# A nanobody against a Chloroflexota nucleotidyltransferase domain

A surface that mixes hydrocarbon with charge poses a chemical problem: a binder must cover the nonpolar parts without depriving polar groups of partners. This site, on a nucleotidyltransferase domain-containing protein from Chloroflexota, combines a largely nonpolar helix, a strand bearing both charges, and their adjoining loops. All structures and effects here come from computational prediction, not measurement.

Target: MISPEKMAEYRRTAQKRQATAVAKLDERFALGQTIARELADLLRADFGAEQVFLFGSLTDRDLFHTRSDIDLAAWGIAEGRYLAAVAAVTGHQTAFSVDLVRLVETEGIAL

Starting nanobody: QVQLQESGGGLVQAGGSLKLSCTASGLTSSIKSMGWFRQIARKKREFVASIVVSSGSTNYLDSVKGRFIISRDDAKNTLYLQMNSLKPEDTAVYYCAAEVSRYRGGIPLASLYWGQGTQVTVSS

The two are predicted to dock like this:
């Protein structure tokens, strides 16, 4: 039989470990958003992107988990530069996998 | 719905030449552009060359300009990379890639499809 004192100790340890895991996930979420802004700047500066949108789990902390990607959509990427833009955003850092889609219609579609 | 199959990799001496091929199958009418990437050991995958299907317009990594020639056979849906004056630093796994138009929730998007890669090794 585990004593009431031992059971209370086990519960406190479990609560502390969960609080630490939540804090680490919050830090990773913030890091992902920071990197997404850096990638958007790169796409605008180097590849002619006019609008860049974040989508997927980085838009909602409740959907976010440790293996979440950075998901970007971009409008205005210069003709013939999409493949190079993919190389640039996927090679920028290693903390996150990056997915980039190009919006093909120019008439005001915003995601 | 697009499959890419590379061929033509191998071992070649410095200064030599090699021609890579990539055959596209599936919904090939949706392909907007194709290109080659490479992954040198311990580095991120880097862009090498691309070609726009409709115009034939090309783009190259600066370090390969004048040595590599990208081309495409429209009838065969096959992409080529002629690699000349090869250097040991060109040693890498070479990947074929395709920019494919798709619809997602009624919105036309382009995204990237990859081949499996082919090893090119340039000995000194």
């Amino acid at each position: 039989m585990i004593s009431p004192e031992k059971m209370a100790e086990y519960r406190r340890t479990a609560q502390k470990r969960q609080a630490t895991a939540v804090a680490k996930l919050d830090e990773r979420f913030a890091l992902g958003q920071t990197i997404a802004r850096e990638l958007a700047d790169l796409l605008r500066a180097d590849f002619g992107a006019e609008q860049v949108f974040l989508f997927g789990s980085l838009t909602d902390r409740d959907l976010f988990h440790t293996r979440s990607d950075i998901d970007l959509a971009a409008w205005g990427i210069a003709e013939g530069r999409y493949l190079a833009a993919v190389a640039a955003v996927t090679g920028h850092q290693t903390a996150f996998s990056v997915d980039l889609v190009r919006l093909v219609e120019t008439e005001g579609i915003a995601l | 719905q697009v499959q890419l199959q590379e061929s033509g990799g191998g071992l070649v001496q410095a200064g030599g030449s090699l021609k890579l091929s990539c055959t596209a199958s599936g919904l090939t009418s949706s392909i907007k552009s194709m290109g080659w990437f490479r992954q040198i050991a311990r580095k991120k995958r880097e862009f090498v060359a691309s070609i726009v299907v409709s115009s034939g317009s090309t783009n190259y990594l600066d370090s390969v300009k004048g040595r590599f020639i990208i081309s495409r056979d429209d009838a065969k849906n096959t992409l080529y990379l002629q690699m000349n004056s090869l250097k040991p630093e060109d040693t890498a796994v070479y990947y074929c890639a395709a920019e494919v138009s798709r619809y997602r929730g009624g919105i036309p998007l382009a995204s990237l499809y990859w081949g499996q890669g082919t090893q090119v090794t340039v000995s000194s």

Numbering is sequential along each chain rather than by antibody convention. Initially, binder framework residues F37 and F47 cover the target helix around L83, while CDR3 runs beside target V101 to V104. Every mutation is in the binder and is judged against the reference, the best design so far.

## 1. N59F

N59, in CDR2, only grazes target G80 and R81. With N59F, the binder may well hold the target just as before, in the model's estimate. The ring rests against both residues, but the added contact brings no evident advantage, and N59 stays.

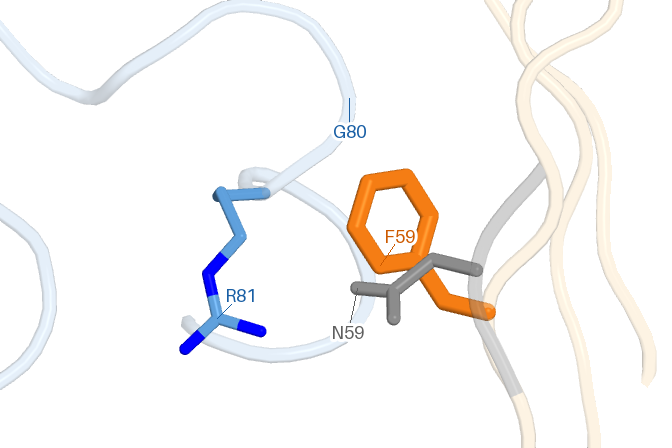
N59F beside target G80 and R81, with the old side chain gray, the new one orange and target residues blue. Only one of the repeated predictions is pictured each time, with dashes for its possible hydrogen bonds; the text goes by what most predictions agree on, which may be fewer bonds.

## 2. A110M

The backbone of CDR3 residue A110 hydrogen-bonds to target Y82 and to the backbone of target R102. The A110M binder is a weaker predicted hit than the reference and is dropped. Methionine keeps the R102 bond and lies against target R102 and V104, but loses the Y82 bond. A long side chain may fit awkwardly where the backbones meet.

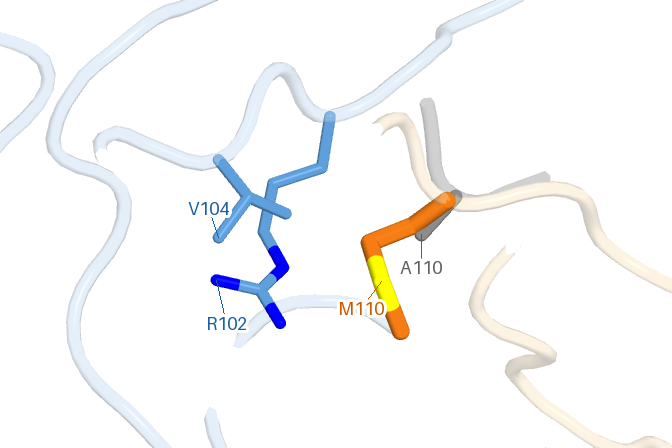
A110M with target R102 and V104.

## 3. S57K

S57, in CDR2, has no lasting contact with the target. Predicted engagement by the S57K variant intensifies, making it the reference. Lysine leans on target E79, while binder S55 gains a hydrogen bond to E79 and binder S50 one to the backbone of target G80. A polar side chain larger than serine may help settle CDR2 against this loop.

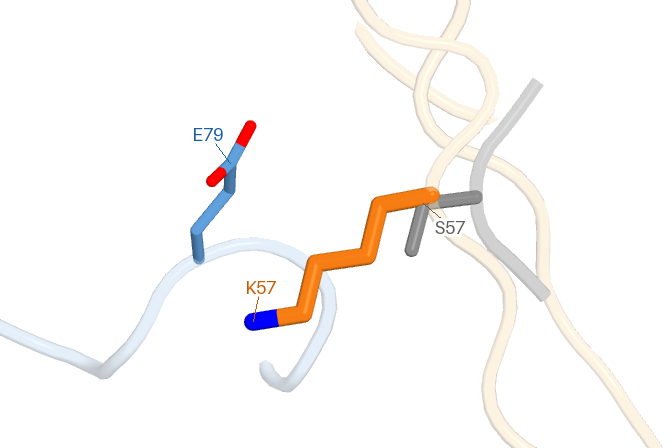
S57K near target E79.

## 4. S33D+P108A

S33, in CDR1, brushes target L83; P108, in CDR3, touches target V104 and bonds to its backbone. Introduce S33D+P108A and computed binding declines, so neither is kept. A108 preserves both contacts. D33 meets L83 and bonds to the backbone of target G80, but sits near target E79, which loses binder S55 and K57. Like-charge repulsion is plausible, though the two mutations are not separated.

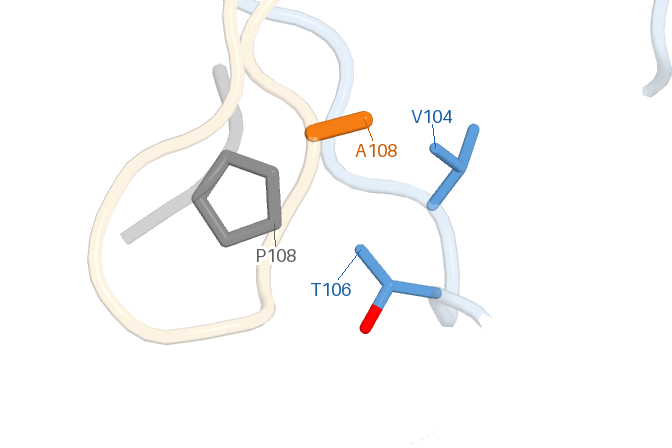
P108A with target V104 and T106.

## 5. L112Q

L112, in CDR3, nestles against Y82, L83 and V86 of the target helix. L112Q gives a worse binder in the prediction, and leucine stays. Glutamine hydrogen-bonds to Y82 and still touches V86, but no longer packs against Y82 or L83; the CDR2 contacts with target E79 also lapse. An amide is probably a poor cover for this hydrophobic patch.

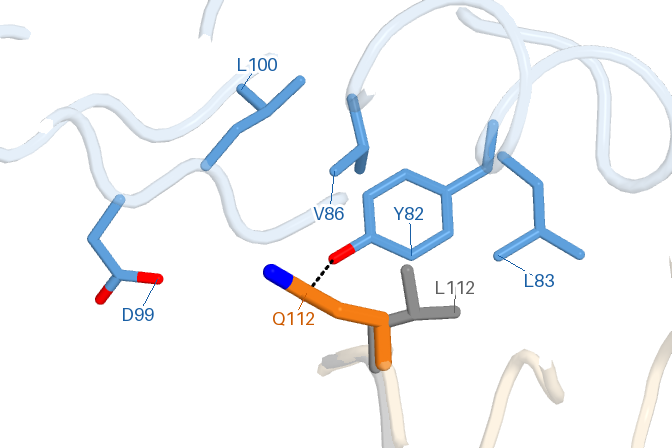
L112Q among target Y82, L83, V86, D99 and L100.

## 6. K32Y

K32, in CDR1, scarcely reaches target R102. With K32Y, the binder is expected to bind more avidly, and it becomes the reference. Tyrosine lies against target V104, and the backbone bond to target Y82 passes from binder A110 to L112. A ring may suit this spot better than a flexible cation close to an arginine.

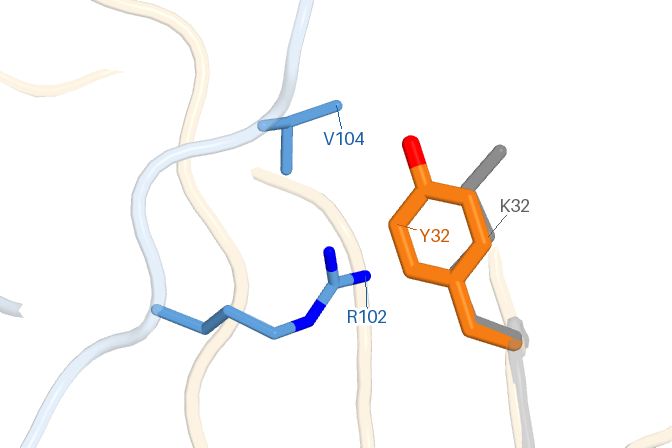
K32Y with target R102 and V104.

## 7. S111G

S111, in CDR3, makes only glancing contact with target Y82 and V101. The S111G binder is modelled as a hit comparable to the reference, which stands. Glycine still skims Y82, suggesting that the serine hydroxyl contributes little.

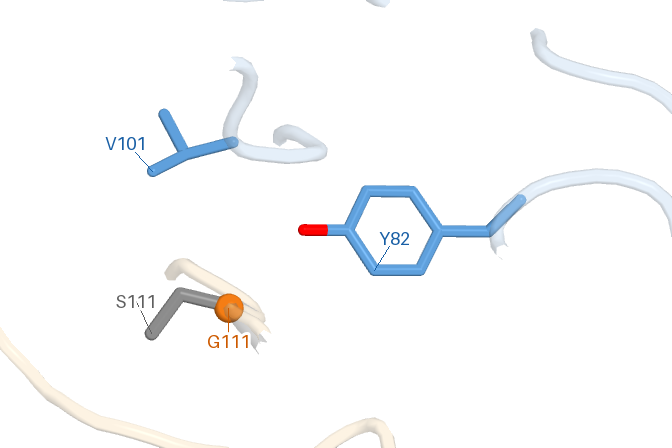
S111G near target Y82 and V101.

## 8. A110T+L112V

A110 pairs with the backbone of target R102, while L112 covers target Y82, L83 and V86 and bonds to Y82 through its backbone. Computed engagement by the A110T+L112V variant strengthens, and both mutations enter the reference. Threonine adds a further hydrogen bond to R102, and valine retains all of leucine's contacts. The added bond and a more compact hydrophobe could each help; their shares are unknown.

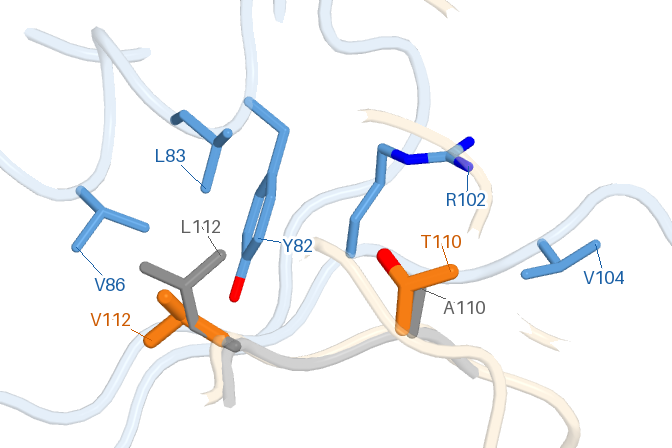
A110T+L112V with target Y82, L83, V86, R102 and V104.

## 9. G35V+P108A

G35, in CDR1, lies just within reach of target L83, and P108 bonds to the backbone of target V104. Introduce G35V+P108A and predicted binding falls steeply; the pair is discarded. No reliable binding pose emerges. Valine may crowd L83, but P108A has now appeared in two weakened designs and cannot be cleared.

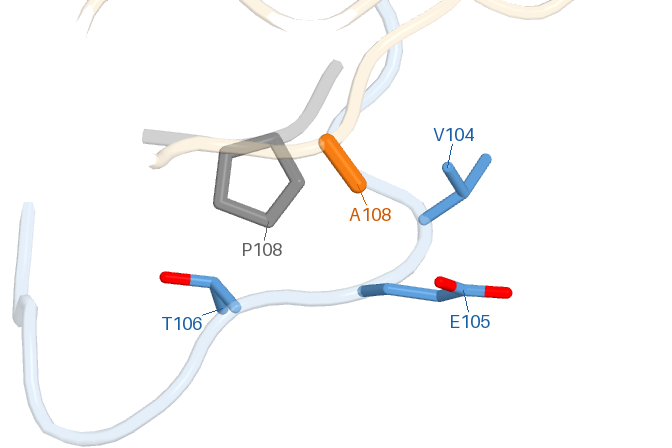
P108A with target V104, E105 and T106.

## 10. Y32F+E99A

Y32 rests on target V104. E99, in CDR3, touches target Y82 and forms a salt bridge with target R102. Y32F+E99A yields a much worse predicted binder and is set aside. F32 shifts to target E79, which loses its CDR2 contacts, while A99 meets target Y82 and L83 but cannot pair with R102. The missing salt bridge is a likely cause, although the missing tyrosine hydroxyl could also matter.

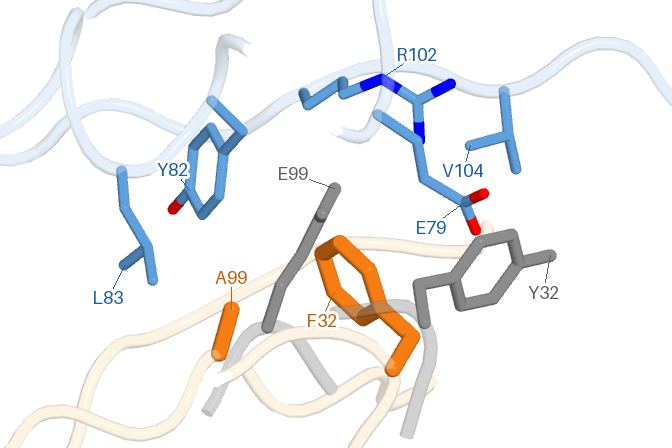
Y32F+E99A with target E79, Y82, L83, R102 and V104.

## 11. T110E

T110 holds target R102 through both backbone pairing and an additional hydrogen bond. With T110E, the binder is expected to bind far less avidly, so threonine remains. Glutamate does form a salt bridge with R102 and touches target V104. However, binder L109 leaves target L103, and binder S55 and K57 leave target E79. As with methionine, a long side chain seems to disturb the fit, even with a complementary charge.

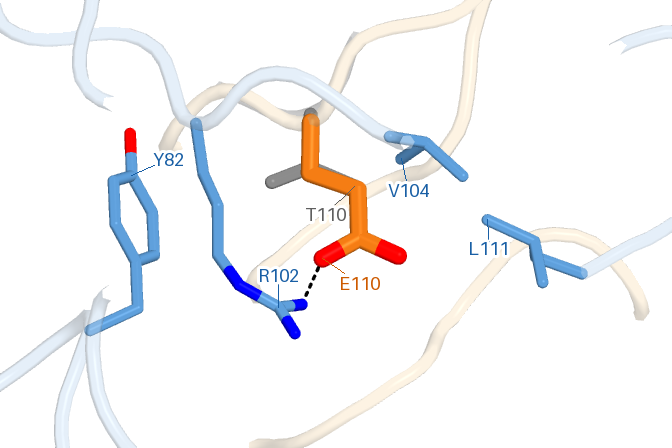
T110E with target Y82, R102, V104 and L111.

## 12. S33M

S33 lies at the edge of target L83 with little contact. The S33M binder is a weaker computed hit and is not retained. Methionine presses on target G80 and L83, while binder S50, S55 and K57 lose their hold on target G80 and E79. Both replacements tried here coincide with lost E79 contacts, suggesting that a larger residue dislodges CDR2.

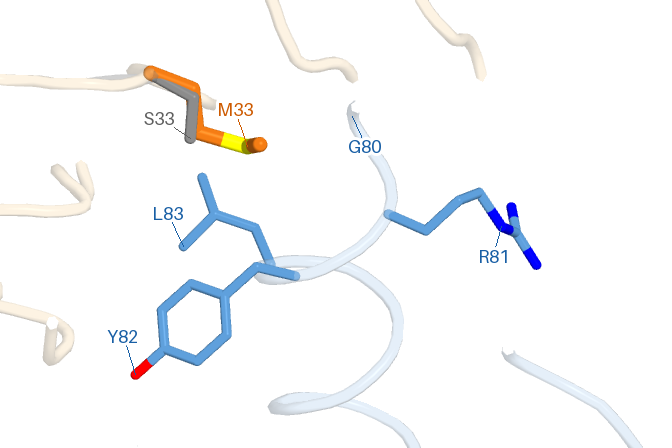
S33M with target G80, R81, Y82 and L83.

## 13. T110I+S111Y

T110 hydrogen-bonds to target R102, and neighboring S111 lightly touches target Y82 and V101. Predicted engagement by the T110I+S111Y variant wanes sharply, leaving the reference in place. The model finds no dependable pose. Isoleucine removes a hydroxyl and tyrosine adds bulk beside the paired backbones; either could be responsible.

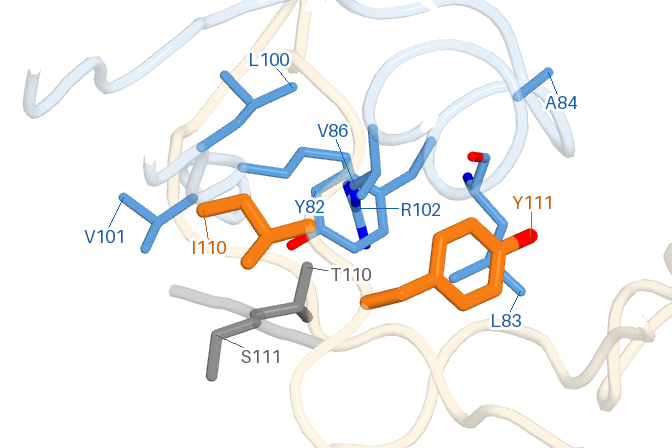
T110I+S111Y laid onto the reference pose, with target Y82, L83, A84, V86, L100, V101 and R102.

## 14. L109Y

L109, in CDR3, lies across target V101 and L103. Introduce L109Y and predicted binding hardly shifts, so leucine is kept. Tyrosine covers the same residues, which suggests that either an aliphatic or an aromatic surface serves here.

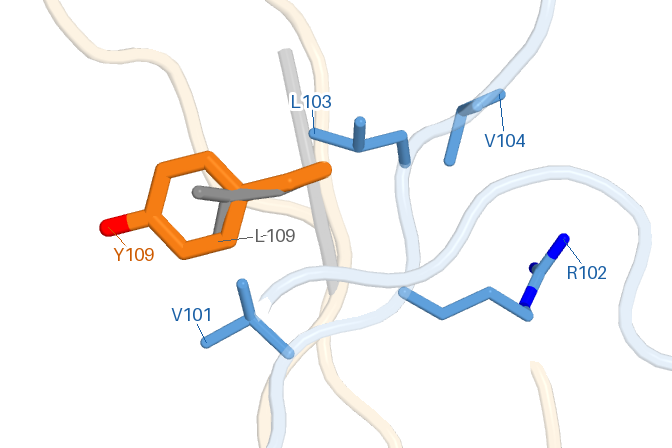
L109Y along target V101, R102, L103 and V104.

## 15. K57N

K57 rests against target E79. K57N brings essentially no change in computed binding, and lysine stays. Asparagine is neutral and hardly reaches E79, so neither positive charge nor close contact appears essential. The contacts alone do not explain the earlier gain over serine.

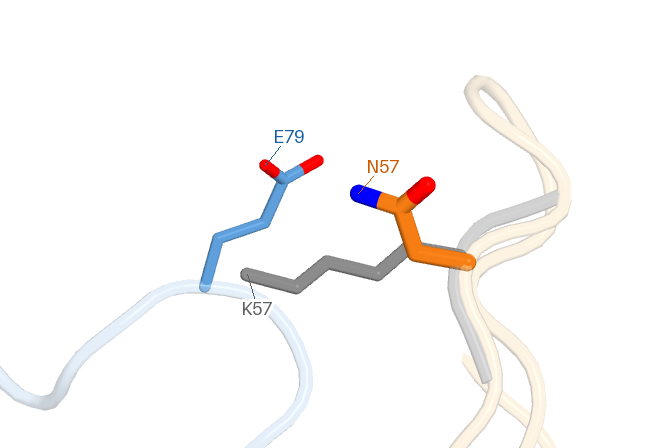
K57N near target E79.

## 16. E99F

E99 lies against target Y82 and pairs its charge with target R102. With E99F, the binder is predicted to bind far less avidly, and the mutation is rejected. No credible pose is obtained. The ring may crowd the site, but both designs lacking this carboxylate fare much worse, pointing to the salt bridge.

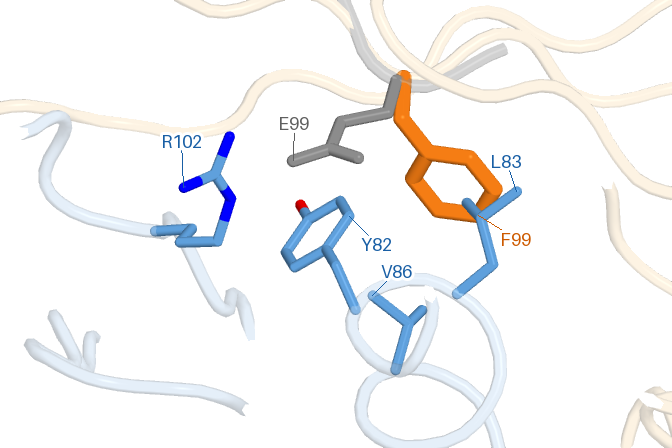
E99F laid onto the reference pose, with target Y82, L83, V86 and R102.

## 17. K57Q

K57 again starts in contact with target E79. The K57Q binder is a predicted hit on a par with the reference, which is unchanged. Glutamine hydrogen-bonds to the E79 backbone, further suggesting that several polar side chains can serve.

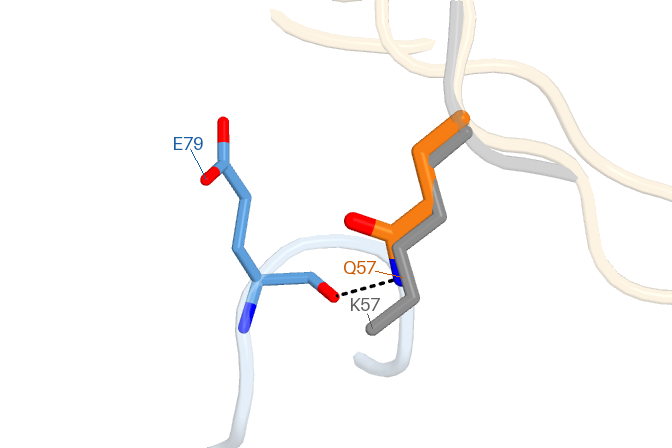
K57Q beside target E79.

## 18. Y32H+R104L

Y32 touches target V104, while binder R104, in CDR3, rests on target F55 and forms a salt bridge with target D99. Modelled engagement by the Y32H+R104L variant persists about unchanged, and neither mutation is adopted. Histidine only grazes target R102; leucine keeps the F55 contact without the bridge. Unless the mutations offset each other, both lost interactions seem dispensable.

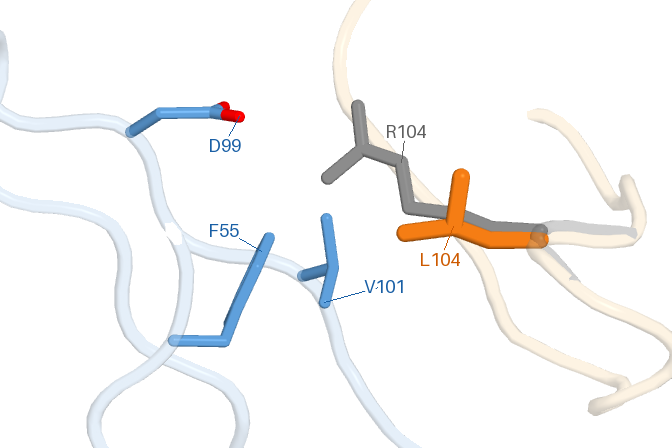
R104L with target F55, D99 and V101.

## What the target asks of a binder

The best design is design 8, carrying K32Y+S57K+A110T+L112V, and it is predicted to bind far better than the starting nanobody.

Final sequence: QVQLQESGGGLVQAGGSLKLSCTASGLTSSIYSMGWFRQIARKKREFVASIVVSSGKTNYLDSVKGRFIISRDDAKNTLYLQMNSLKPEDTAVYYCAAEVSRYRGGIPLTSVYWGQGTQVTVSS

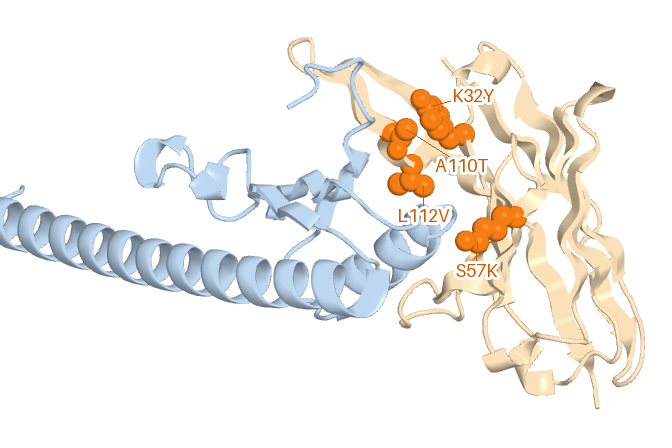
The final complex, with the target pale blue, the binder pale orange and side chains that differ from the start as orange spheres.

The predictions favor nonpolar cover for the target helix around Y82, L83, V86 and A87, supplied by valine or leucine at binder position 112 and by F37 and F47, which were never varied. Along the target strand, they favor backbone pairing from binder 108 and 110, a small residue such as threonine at 110, leucine or tyrosine at 109, and binder E99 opposite target R102.

At the margins, the predictions favor tyrosine over lysine at binder 32, and lysine, asparagine or glutamine at 57, with CDR2 hydrogen bonds to target E79 and G80. They disfavor long side chains at 110, an amide at 112, bulk at 33 and replacement of E99. Enlarging binder G35 or S111, or replacing P108, is suspect, though tested only in pairs. A new contact, even a salt bridge, is no assurance of a predicted gain when existing ones are displaced.